A minibinder against peptidyl-tRNA hydrolase

The surface we are looking at lies on peptidyl-tRNA hydrolase from Polarella glacialis, where a helix turns through a short loop into a strand. A three-helix minibinder of 63 residues covered this patch. Every structure and every change in binding here came from computation, and none was seen in an experiment.

The target sequence: MTAEGFGAEPAEVASTSGPLPTMEPTACHGTAADKESSASAPVRKDPLVMYVMIRKDLDWPMGALMNQACHASSAVTWEAREDTQAVDYFSEVEGQMTTMTMGAADEVELRKVAEKLFAAGFPARLWVEQPEGVASALATWPRRRSELQKFFKGIKRF

The starting binder sequence: GVEEARRFFEQLFRNFPNAEKNPEESERRKKVSKAISKQLEKRGYTRAQLRAIFMDVARELSQ

At the outset, the binder's first two helices lay over the target from Arg111 to Leu126, reaching to Glu79 and Trp141, while its third helix met the target's N-terminal stretch. Each step applied one or more swaps to the parent sequence, meaning the best design up to that point.

We began with E20D, in the loop after the binder's first helix, where Glu20 rested against target Glu12. The swap was predicted to impair binding, and the binder could no longer be placed reliably. Aspartate keeps the charge but is one carbon shorter, so reach or loop shape may have mattered.

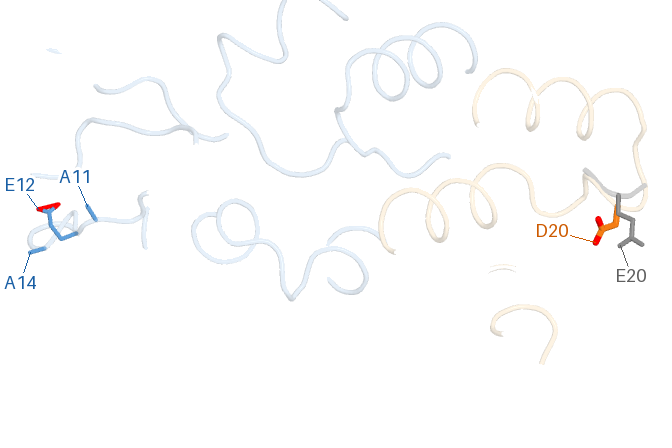
E20D, with the old side chain in gray, the new one in orange, and target Ala11, Glu12 and Ala14 in blue. In every panel, a dashed line is a polar contact in that particular model; some don't hold up in repeat predictions, and the text doesn't count them.

Next came N15F/F16L. Binder Asn15, at the end of the first helix, touched target Phe118, Arg125 and Leu126 and hydrogen-bonded to the backbone of Ala124 and Leu126. Its loop neighbor Phe16 only grazed target Arg111. The modelled interface deteriorated sharply, leaving no dependable placement. A phenyl ring may have been too bulky at position 15, though the two swaps were not separated.

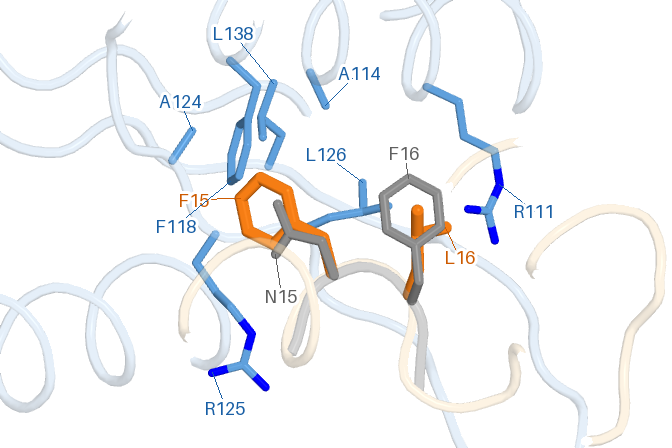
N15F/F16L overlaid on the parent's pose, near target Arg111, Phe118 and Leu126.

Q11K changed a first-helix glutamine that hydrogen-bonded to target Glu79 and lay against Phe118 and Trp141. It scored far below the parent sequence, and its position on the target was uncertain. Lysine might have paired with Glu79, but a positive charge perhaps sat poorly among the target's aromatic rings and near its Arg125.

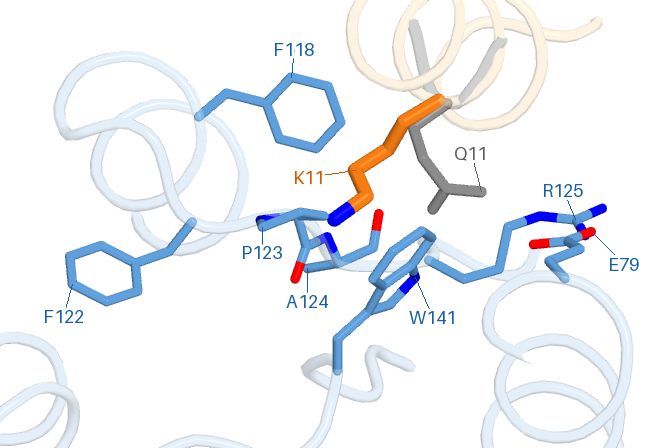
Q11K overlaid on the parent's pose, among target Glu79, Phe118, Arg125 and Trp141.

In the second helix, K30Y replaced a lysine that leaned on target Gly7. The modelled interaction got much weaker, with no convincing arrangement of the two chains. That single contact did little to explain so large an effect.

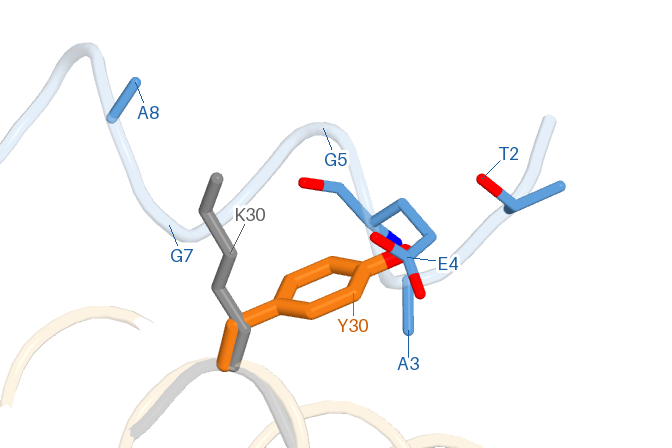
K30Y overlaid on the parent's pose, beside target Gly5, Gly7 and Ala8.

One position earlier, R29Y replaced an arginine that just brushed target Ala11. This was predicted to impair binding severely, and no trustworthy complex emerged. Both tyrosine swaps removed a positive charge from the second helix, which may have mattered, but the contacts left the cause open.

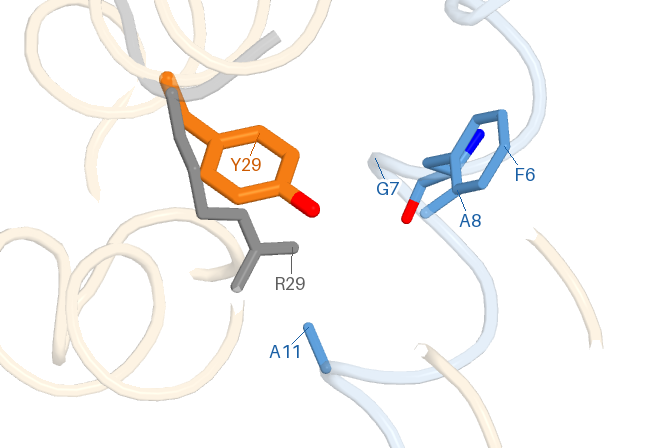
R29Y overlaid on the parent's pose, beside target Phe6, Gly7, Ala8 and Ala11.

P17K/A58Q paired two sites: binder Pro17 in the loop sat against target Val128, and binder Ala58 in the third helix scarcely reached target Val13. The pair scored far below the parent sequence and could not be placed with confidence. Losing proline's rigidity could have loosened the loop, although either swap might have been responsible.

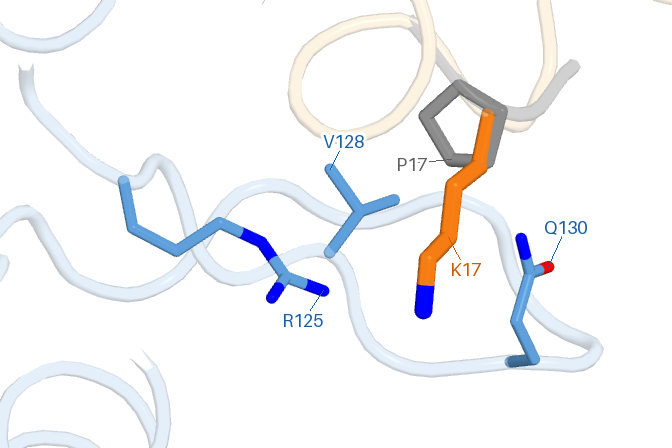
P17K overlaid on the parent's pose, near target Arg125, Val128 and Gln130.

N18Q lengthened a loop asparagine that hydrogen-bonded to target Gln130. The modelled interface deteriorated greatly, and the binding geometry was unresolved. The amide group was retained, so the extra carbon may have carried it out of position. The starting design was still the parent sequence.

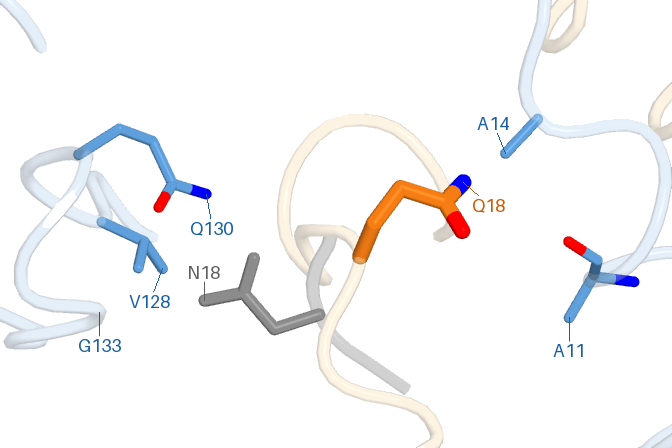
N18Q overlaid on the parent's pose, near target Val128, Gln130 and Gly133.

With N15A we returned to the first-helix asparagine that touched target Phe118 and hydrogen-bonded to the backbone of Ala124 and Leu126. The modelled interaction got much stronger, and this became the parent sequence. The binder shifted, with Ala15 resting on target Leu126 and making a backbone hydrogen bond to target Arg111. Binder Arg7 gained a salt bridge to target Glu82. Binder Gln11 left target Glu79 and Trp141 for Pro123 and the backbone of Ala124, while binder Gln39 lost its bond to the backbone of target Ala119. A small, helix-favoring side chain probably let the binder seat itself better, outweighing the lost hydrogen bonds.

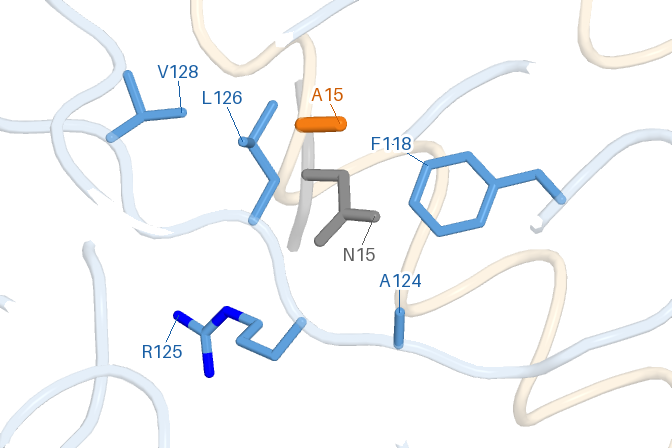
N15A, with target Phe118, Ala124, Arg125, Leu126 and Val128.

F8M altered a first-helix phenylalanine lying on the target loop of Gly121, Phe122 and Pro123. It scored above the parent sequence and was carried forward. Met8 kept those contacts and added target Phe118, suggesting that a flexible nonpolar chain fitted where a rigid ring could not. As the binder moved, its Gln11 and Arg14 regained contacts with target Glu79. Its Arg7 lost the salt bridge to target Glu82, and its Gln11 and Arg43 lost hydrogen bonds to the target backbone.

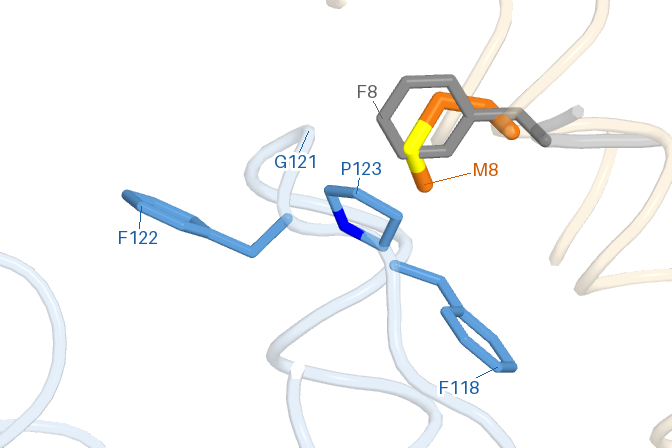
F8M, with target Phe118, Gly121, Phe122 and Pro123.

Then came E25D/Q39D, both in the second helix. Binder Glu25 grazed target Gly133, and binder Gln39 touched target Ala120 and hydrogen-bonded to its backbone. Predicted binding was essentially unchanged, so the parent sequence stayed. In the shifted complex, Asp25 had no lasting contact and Asp39 only skimmed target Ala119 through Gly121. That hydrogen bond was apparently dispensable, unless the swaps offset each other.

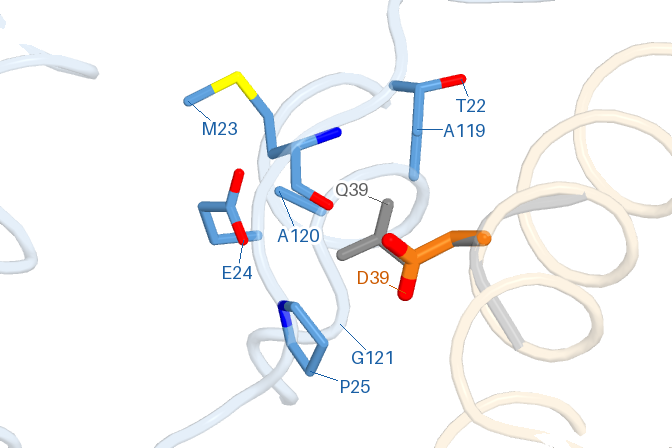
Q39D, with the old binder overlaid on the new pose, near target Ala119, Ala120 and Gly121.

A15N/S26F restored asparagine where binder Ala15 touched target Phe118 and Leu126 and bonded through its backbone to Arg111. It also replaced a second-helix serine with no consistent target contact. The variant scored far below the parent sequence and had no reliable placement. The earlier gain from alanine pointed to crowding at position 15, though the new phenylalanine could have contributed.

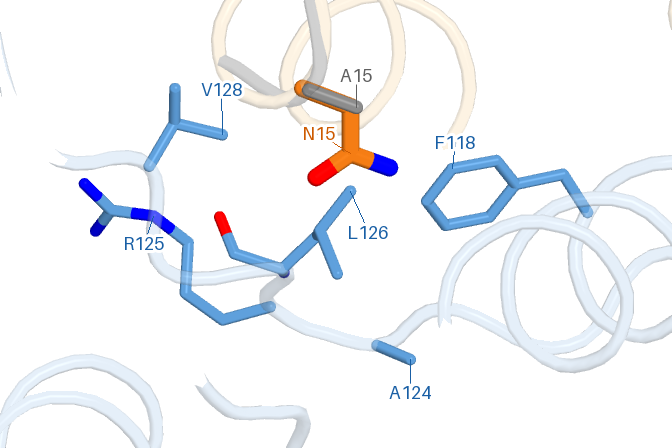
A15N overlaid on the parent's pose, near target Phe118, Ala124 and Leu126.

R14L removed a first-helix arginine that formed a salt bridge with target Glu79 but also lay against the like-charged target Arg125. The modelled interface held about level, and the swap was not kept. After a shift, Leu14 touched only Arg125. Losing an attraction and relieving a repulsion may have cancelled out.

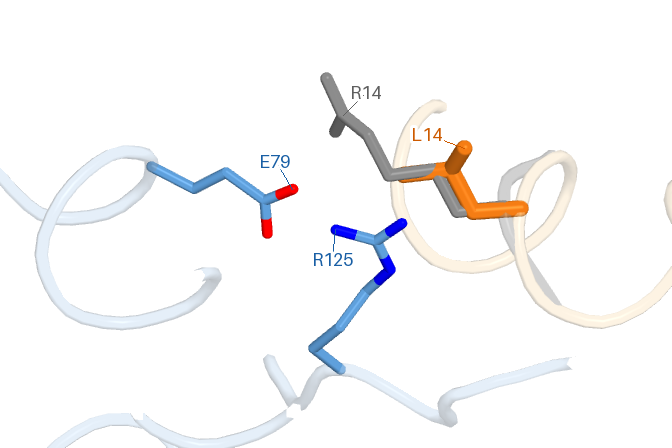
R14L, with target Glu79 and Arg125.

I36V trimmed a second-helix isoleucine that sat on target Phe118. It scored about even with the parent sequence, which was retained. The binder adjusted and valine still reached the ring, so either branched nonpolar side chain seemed adequate.

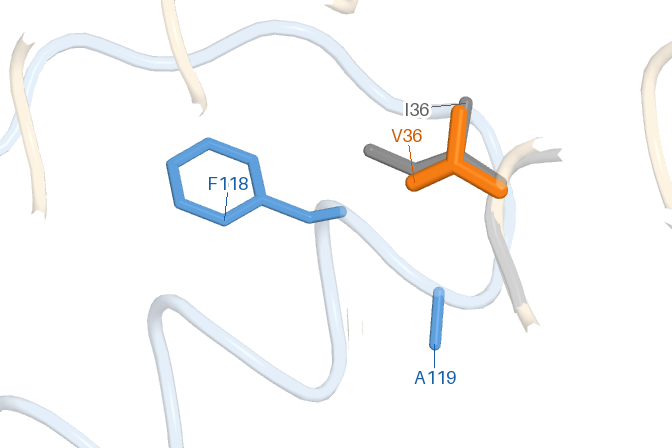
I36V, with the old binder overlaid on the new pose, beside target Phe118 and Ala119.

In Q11L/L61Q, binder Gln11 had been hydrogen-bonding to target Glu79 and touching Phe118, Pro123 and Ala124, while binder Leu61 in the third helix had no stable contact. The pair was predicted to improve binding, and both swaps entered the parent sequence. With the binder repositioned, Leu11 lay against target Phe118, Pro123, Ala124, Arg125 and Trp141. Binder Arg14 packed less closely with target Glu79 but kept the salt bridge, and binder Gln61 stayed clear of the target. Leucine plausibly suited this largely nonpolar patch better than glutamine or lysine, although it was never tested alone.

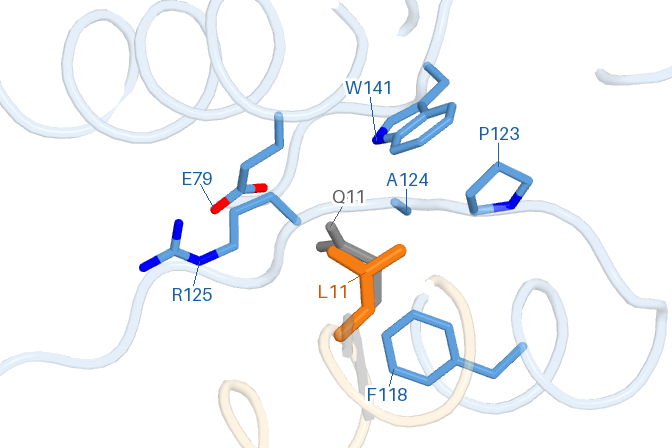
Q11L, among target Glu79, Phe118, Pro123, Ala124, Arg125 and Trp141.

S33A/R47A changed residues in the second and third helices, neither in steady touch with the target. The modelled interaction was about as strong as before, and the pair was dropped. The binder shifted, but neither alanine engaged the target, which probably explained the indifference.

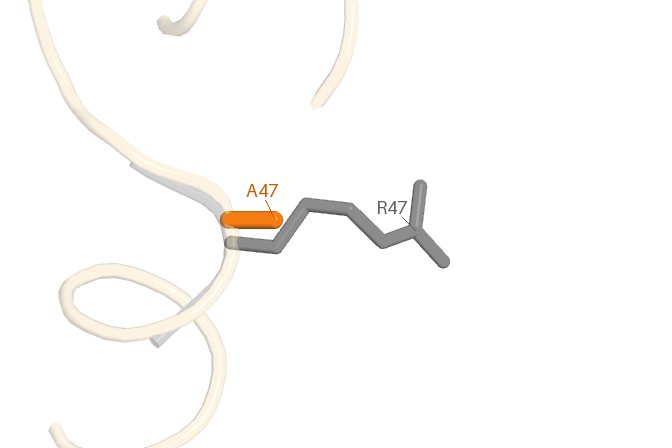
R47A, with no target residue near enough to be drawn.

R7Q replaced a first-helix arginine resting on target Trp141. Predicted binding hardly changed, and the parent sequence stood. Gln7 met the same ring despite some movement of the binder, suggesting that this contact did not need a positive charge.

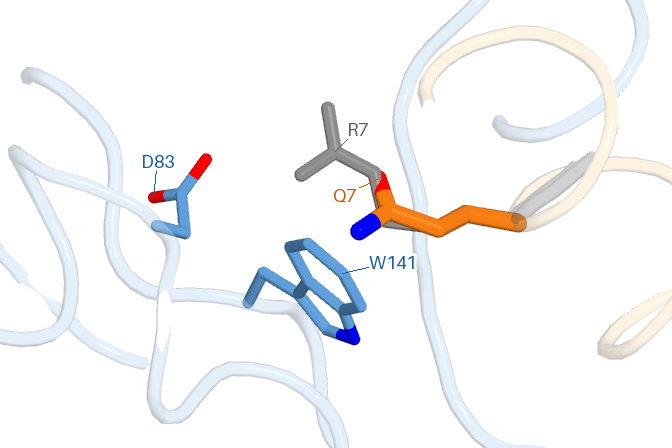
R7Q, with target Asp83 and Trp141.

V32A shortened a second-helix valine that pressed against target Glu115 and Phe118. The modelled interface deteriorated, so valine stayed. The binder shifted and Ala32 had no persistent contact, presumably because a lone methyl group could not span the gap.

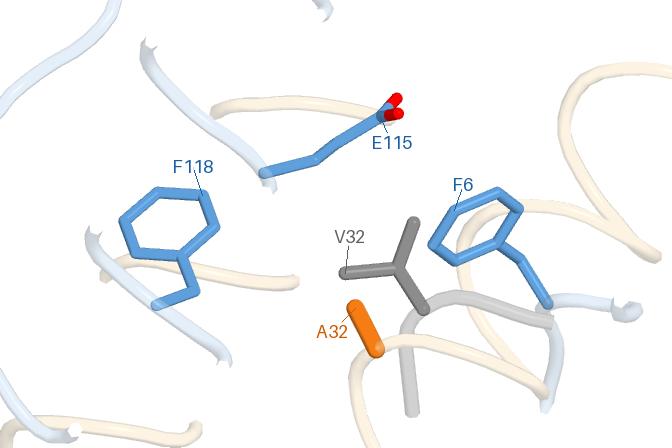
V32A, with target Phe6, Glu115 and Phe118.

The best design overall carried F8M/Q11L/N15A/L61Q. It scored far above the start, and its interface was predicted with confidence.

The final binder sequence: GVEEARRMFELLFRAFPNAEKNPEESERRKKVSKAISKQLEKRGYTRAQLRAIFMDVAREQSQ

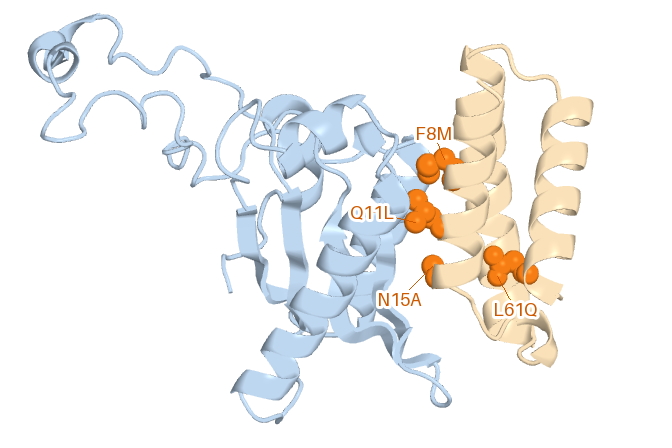
The final complex, with the target in pale blue, the binder in pale orange and the side chains of F8M/Q11L/N15A/L61Q as orange spheres.

So what did this target want from a binder? The predictions favored a nonpolar cluster around target Phe118: flexible methionine at binder position 8, probably leucine at 11, small alanine at 15, and branched side chains at 32 and 36. At the rim, they favored keeping the binder's loop as it was, with Pro17 on target Val128, Asn18 bonded to target Gln130, and glutamate at 20. Binder positions 7 and 14 tolerated losing their charge. The things to avoid in the binder, by these predictions, were larger side chains at 15, lysine at 11, alanine at 32, changes of side-chain length at 18 or 20, and tyrosine at 29 or 30.